# Substitutions in a minibinder against a universal stress protein

Our target was the universal stress protein from Polyangiaceae.

Target sequence: MKTLLLAHDFDETSELALDTALELARKLSAKIVVAHVYSVPLYTFPEGSALIPSAEDAARLAEAAQRSLDQVLERRRASADVELSGVLRSGVPDEEICRLAEEIGADMIVIGTHARGAVARALVGSVAQRVVRAAKVPVLTIRGPQPAG

Starting binder sequence: SEEALKRIENNYNYFKQMVAAIVEEALESGDYEKAKKEIKRHLKDFLRFVETELEKEAEAAAQ

Computed backbone of the complex, before any changes:
């Protein structure tokens, strides 16, 4: 096992998942690819017009996402015995995570999960649950702390 | 519908990410009037999207 793909959503649960991925990577002498997928709208109104980001908006979002990803990597630079790299994608998170895992030959996906509203979980499922169903490699899910009530 | 909830989730995440990016730019530049204008535009787009989804659900329920 040489490559772990860590899906990061810039939240506390993703940071906990990265902690575990780092522990595993050290023991396995594996590298970690930290991936973030940001959303873009793909929507056509009934009259035929579309909700499409302008070039300026698309660049703005990509630059902000890249800065956040760079900050995650920089905060972890003290983990010098683990090779860390970052990959940024746009699209639907579970689809892009699974596609990237295949593209880079990842041996495992590591992804955080936490309780969401029961209705949303019953109808759509979390990104992590959709990744577990679709991935062609082992998926390690890391449960984050329960949200404060 | 299930597909409608996924579309709403995707558009909400986009709107949220865009507002954060615009605010970060304003904090660096000091140009808060530009940020307000741009956020209002994105809010209008999001509202139009939500209204369209709700109209679709209301029409489906009437059939």
């Amino acid at each position: 096992m040489k490559t772990l793909l860590l899906a990061h959503d810039f939240d506390e649960t993703s940071e906990l998942a990265l902690d575990t991925a780092l522990e595993l990577a050290r023991k396995l002498s594996a590298k970690i690819v930290v991936a973030h997928v940001y959303s873009v709208p793909l929507y056509t109104f009934p009259e035929g017009s579309a909700l499409i980001p302008s070039a300026e908006d698309a660049a703005r979002l990509a630059e902000a996402a890249q800065r956040s990803l760079d900050q995650v990597l920089e905060r972890r630079r003290a983990s010098a015995d683990v090779e860390l790299s970052g990959v940024l994608r746009s699209g639907v998170p579970d689809e892009e995570i699974c596609r990237l895992a295949e593209e880079i030959g990842a041996d495992m996906i590591v992804i955080g999960t936490h309780a969401r509203g029961a209705v949303a979980r019953a109808l759509v499922g979390s990104v992590a649950q959709r990744v577990v169903r679709a991935a062609k490699v082992p998926v390690l899910t890391i449960r984050g702390p329960q949200p404060a009530g | 519908s299930e597909e409608a909830l996924k579309r709403i989730e995707n558009n909400y995440n986009y709107f949220k990410q865009m507002v954060a990016a615009i605010v970060e730019e304003a904090l660096e530049s000091g140009d808060y009037e530009k940020a307000k204008k741009e956020i209002k535009r994105h809010l209008k787009d999001f509202l139009r999207f939500v209204e369209t989804e709700l109209e679709k659900e209301a029409e489906a329920a009437a059939q």

Every structure and every change in binding described here was computed, and none was confirmed by measurement.

## N10Y and F49V

With N10Y and F49V made together, the binder was predicted to bind the target far worse. In the starting binder, N10 on the first helix hydrogen-bonded to target S39 and the backbone of V40, while F49 on the second helix rested against target Y43. The variant could not be placed reliably on the target, and this pair alone could not tell us which substitution was responsible. The starting design remained the parent sequence, our best so far.

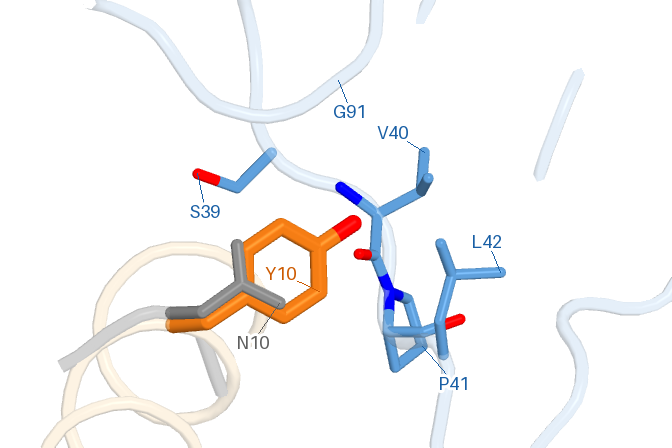
N10Y, with the variant laid onto the earlier pose: old side chain gray, new one orange, and target residues, including S39, V40 and P41, blue. Here and below, any dashes link polar atoms that lie close in one sampled model; the description keeps to bonds found in a majority of the models.

## Y14I

When Y14I was introduced, predicted binding weakened sharply. Binder Y14, on the first helix, had nestled among target S39, P41, P53 and L61. Isoleucine gave no dependable binding geometry, perhaps because a short, branched side chain could not span the surface that the ring had covered. We kept the parent sequence.

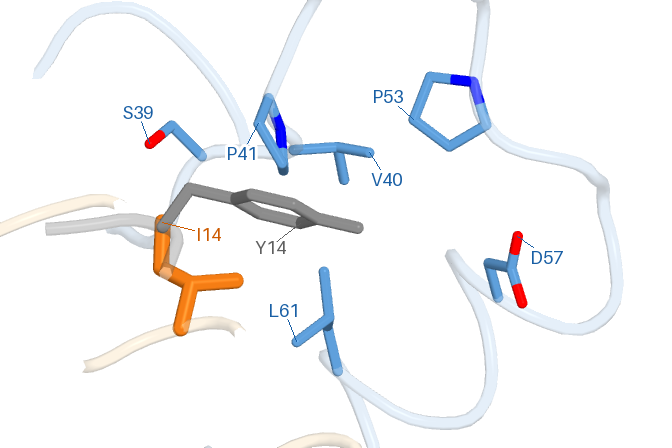
Y14I among target S39, P41, P53 and L61.

## Y14Q

For the Y14Q variant, the computed verdict was a severely impaired binder. The model offered no trustworthy complex in which to examine the glutamine. A flexible, polar amide was probably a poor replacement for an aromatic ring against the target's nonpolar P41, P53 and L61. The tyrosine stayed.

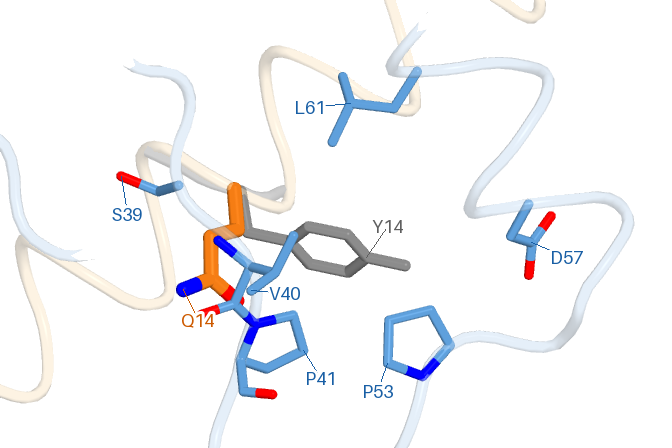
Y14Q, superimposed on the earlier pose, with target S39, P41, P53 and L61.

## L5Y and Q17N

Given L5Y and Q17N, the binder was expected to bind much less well. Along its first helix, L5 had touched target L123, and Q17 had hydrogen-bonded to the backbone of target S39. Tyrosine added bulk and asparagine shortened the amide's reach, so either could have hurt, but no convincing bound structure emerged. Neither was retained.

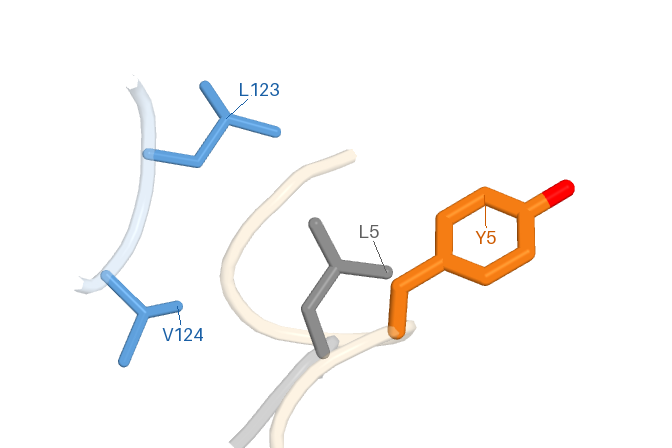
L5Y, overlaid on the earlier pose, beside target L123 and V124.

## N10Y

After N10Y alone, the binder was predicted to bind far more loosely, and its placement was again uncertain. So this substitution was damaging even without F49V. The large phenol ring may not have fitted where asparagine had bonded to target S39 and V40. The parent sequence was unchanged.

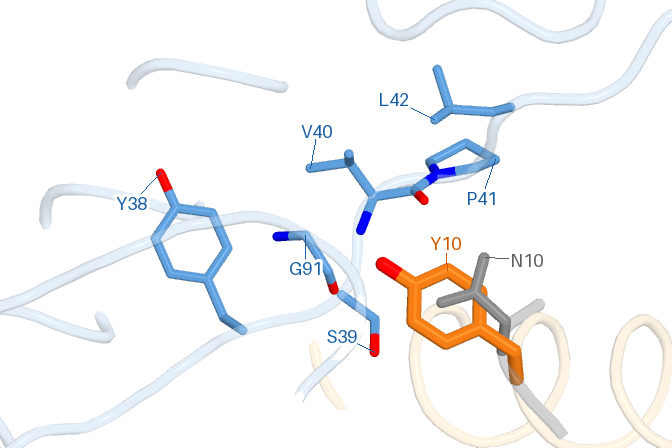
N10Y, laid onto the earlier pose, near target Y38, S39, V40 and P41.

## E24Q

With E24Q made, the binder was predicted to bind about equally well. E24, on its first helix, had formed a salt bridge with target R67, whereas the neutral glutamine found no lasting partner. Binder R7 also lost touch with target Y43. The bridge apparently contributed little, as is common for charge pairs exposed to water. E24Q was not carried forward.

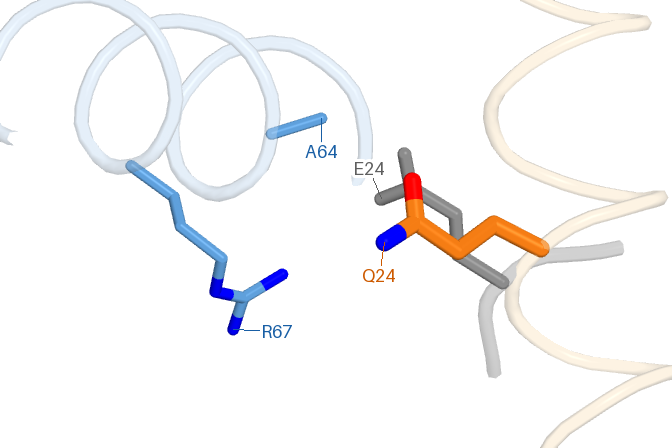
E24Q beside target A64 and R67.

## E53M

When E53M was introduced, modelled binding stayed about the same. This second-helix glutamate had both hydrogen-bonded to target Y43 and leaned against it, and methionine kept only the packing. Meanwhile, binder F49 gained contact with target F45, and binder R7 left target Y43. The hydrogen bond was presumably either dispensable or offset by nonpolar contact. We stayed with the parent sequence.

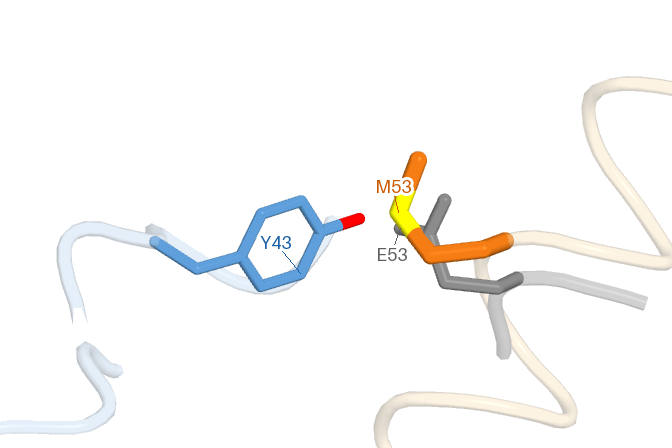
E53M next to target Y43.

## N13R

For the N13R variant, the computed verdict was an improved binder. N13, on the first helix, had only grazed target S39. Arginine formed a salt bridge with target D9, hydrogen-bonded to S39 and the backbone of V37, and lay against S39 and P93. Its length and positively charged tip probably let it engage partners beyond the reach of asparagine. This variant became the parent sequence.

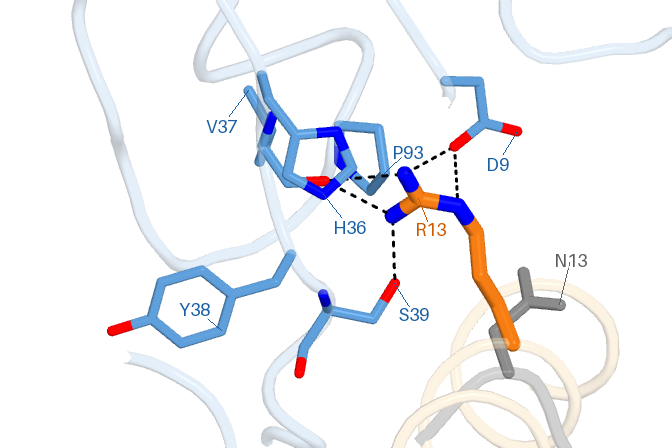
N13R with target D9, V37, S39 and P93.

## M18F

Given M18F, the binder was expected to bind far worse. M18, on its first helix, had fitted against target D57, R60 and L61. Phenylalanine no longer met L61, and packing was also lost between binder R13 and target S39, and between binder I22 and target R60. The rigid ring seemingly could not follow this target helix as flexible methionine had. M18 was kept.

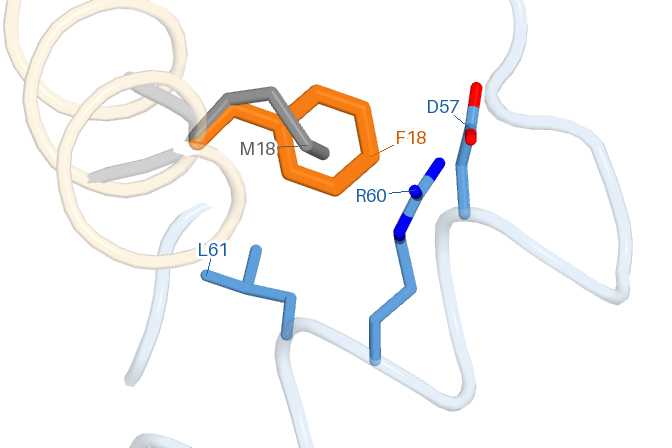
M18F against target D57, R60 and L61.

## R13N and R48K

After R13N and R48K, the binder was predicted to bind more loosely. Returning to asparagine removed the links to target D9, V37 and P93 and left only a glancing touch on S39. On the second helix, lysine preserved the contact of R48 with target F45 and its salt bridge to E47, but not its hydrogen bond to target S49. Undoing the earlier gain at position 13 was the likelier cause. The pair was set aside.

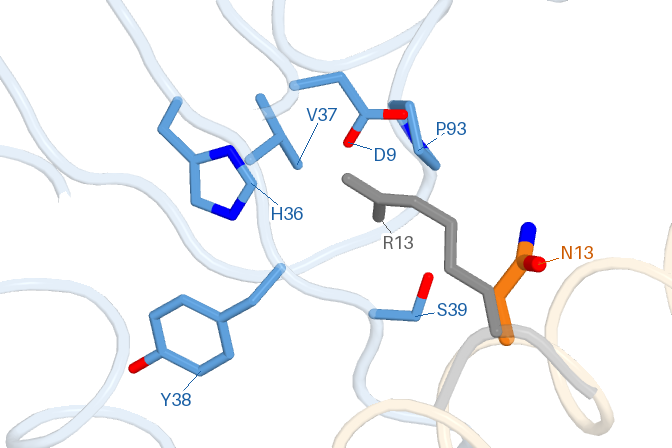
R13N with target D9, V37, S39 and P93.

## F49V

With F49V made alone, the binder was predicted to bind better. Valine sat against target Y43, as phenylalanine had, and the differences lay elsewhere. Binder L5, N11 and Y14 gained contacts with target V124, P41 and V40, respectively. Binder N10 lost its hydrogen bond to the target V40 backbone, and binder R7 and K56 lost their links to target Y43.

The smaller side chain may have let the helices settle differently, though these mixed changes gave no clear explanation. Notice that its earlier pairing with N10Y had shown no sign of this benefit. F49V joined N13R in the parent sequence.

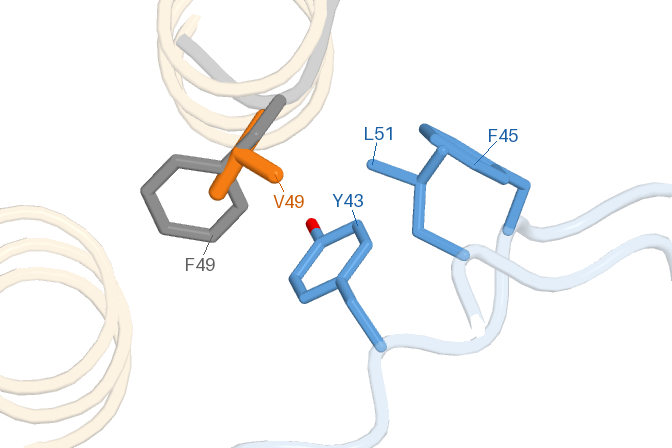
F49V near target Y43, F45 and L51.

## Q17L

When Q17L was introduced, predicted binding weakened. In this parent sequence, Q17 touched target Y38 and L61 and hydrogen-bonded to the S39 backbone. Leucine, having no polar tip, held on to L61 only. Binder N10 also lost its hydrogen bond to target S39, and binder R13 its packing there. The amide probably helped seat this stretch of helix, and we kept it.

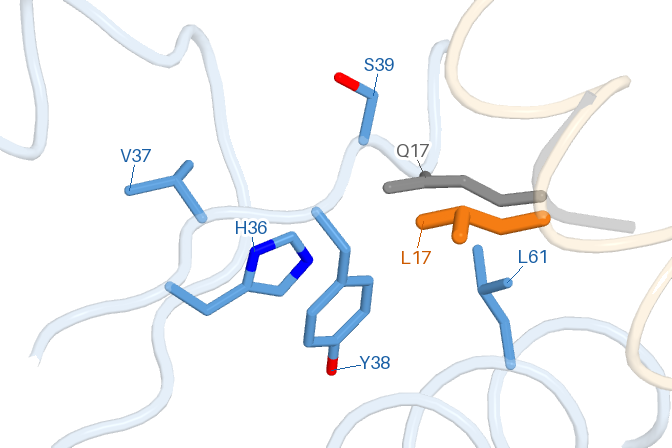
Q17L with target Y38, S39 and L61.

## R13M and K56M

For the variant carrying R13M and K56M, the computed verdict was an impaired binder. Uncharged M13 made no persistent contact, giving up the salt bridge to target D9 along with arginine's other interactions. On the second helix, M56 touched target P46 as lysine had. Binder L5 lost target V124, and binder N10 lost its hydrogen bond to target S39. The contacts pointed toward position 13, although neither substitution was isolated. Both were dropped.

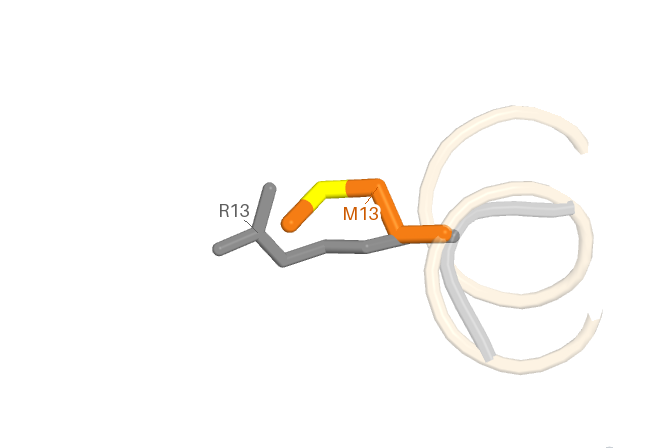
R13M, with the old binder laid onto the new pose and no target residue near enough to draw.

## N10H and A21V

Given N10H and A21V, the binder was expected to bind better. Histidine kept the hydrogen bond to target S39 and added packing against S39, P41 and V92, so its compact polar ring may have fitted where tyrosine could not. Farther along the first helix, A21 had touched target R60, whereas valine met the nonpolar L61.

There were apparent costs. Binder K6 lost a salt bridge to target D94, binder Y14 and M18 lost contact with target V40 and R60, respectively, and binder E38 approached the similarly charged target D57. We could not divide the credit between the substitutions, and both entered the parent sequence.

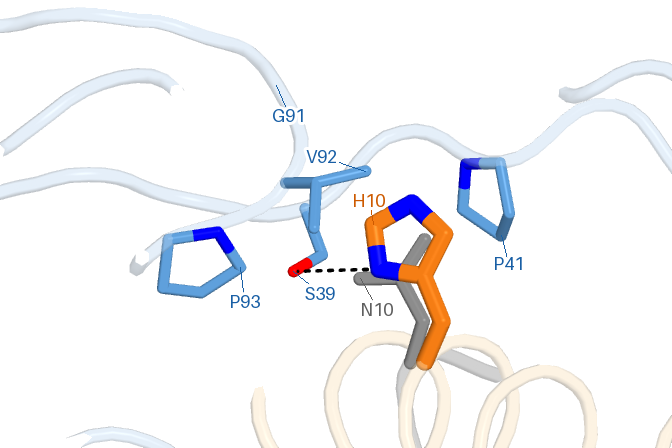
N10H among target S39, P41 and V92.

## E38L

After E38L, the binder was predicted to bind much more loosely. E38, on its second helix, had lain near the negative target D57 but also formed a salt bridge with R60, which leucine merely brushed. Binder H10 traded its hydrogen bond to target S39 for one to the V40 backbone, and both it and binder N11 lost target P41. New packing of binder Y14 on target V40 and binder V21 on target A64 did not compensate. The attraction to R60 probably outweighed the nearby repulsion, and E38 stayed.

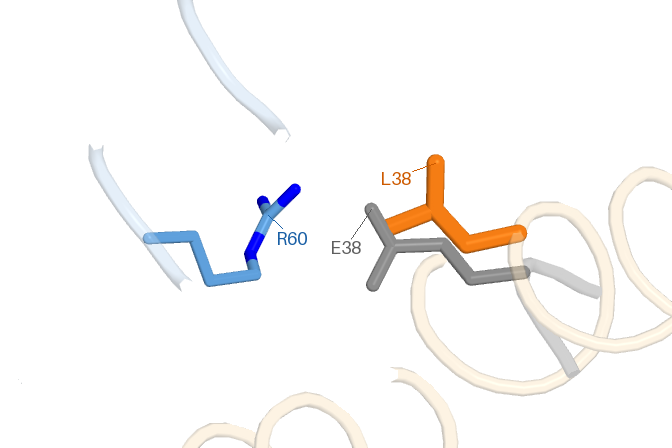
E38L beside target R60.

## R48K

With R48K made alone, the binder was predicted to bind about as well as before. In this parent sequence, R48 simply lay against target F45, and lysine did likewise, presumably because both offered a long hydrocarbon stem. That supported our suspicion of R13N in the earlier pair, although the background had since changed. R48K was not adopted.

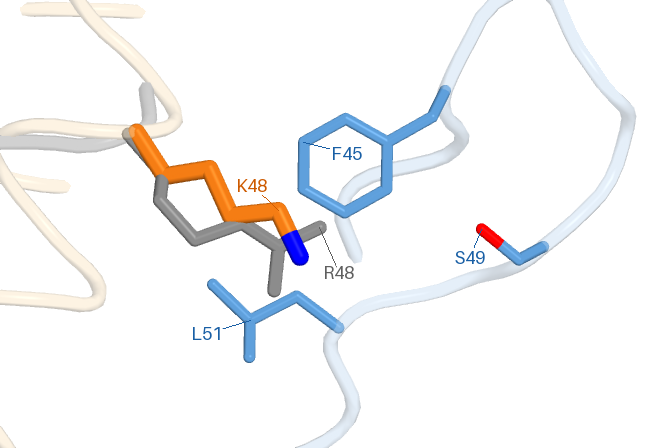
R48K near target F45, S49 and L51.

## V21G

When V21G was introduced, modelled binding weakened greatly. Valine had pressed against target L61, but glycine made no stable contact, and the binder took up a different position on the target. Removing the side chain may have both left a gap and loosened the helix, since glycine favors a flexible backbone. V21 was retained.

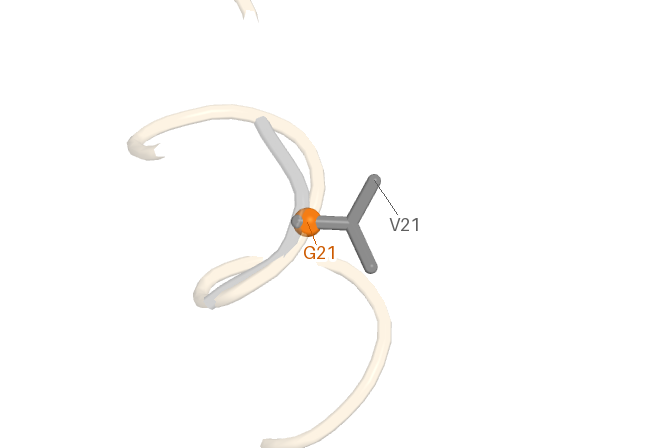
V21G, with the old binder superimposed on the new pose and no target residue close enough to show.

## The best design and what this target wants

The best design carried N10H, N13R, A21V and F49V. It was predicted to bind far better than the starting binder, and its interface was modelled with confidence.

Final binder sequence: SEEALKRIEHNYRYFKQMVAVIVEEALESGDYEKAKKEIKRHLKDFLRVVETELEKEAEAAAQ

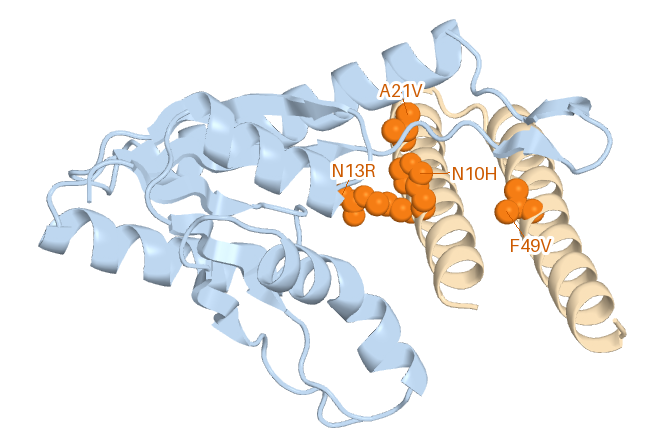
The whole final complex, with the target pale blue, the binder pale orange and the side chains that differ from the start as orange spheres.

So what did the predictions favor? Much of the interface rested on the binder's first helix, where polar side chains gathered around target S39. The preferred set was a compact hydrogen-bonding residue at position 10, arginine at 13 to reach target D9, and glutamine at 17 to meet the target backbone. Beside them, aromatic Y14, flexible M18 and a small nonpolar residue at 21 covered target L61. Histidine at 10 and valine at 21 were favored as a pair.

On the second helix, the predictions favored an acidic residue at 38, facing target R60, and valine over phenylalanine at 49, against target Y43. Binder positions 24, 48 and 53 tolerated the substitutions tried. The things to avoid, by these predictions, were large rings at 10 and 18, loss of the ring at 14, leucine at 17, glycine at 21, and removal of the charge at 13 or 38.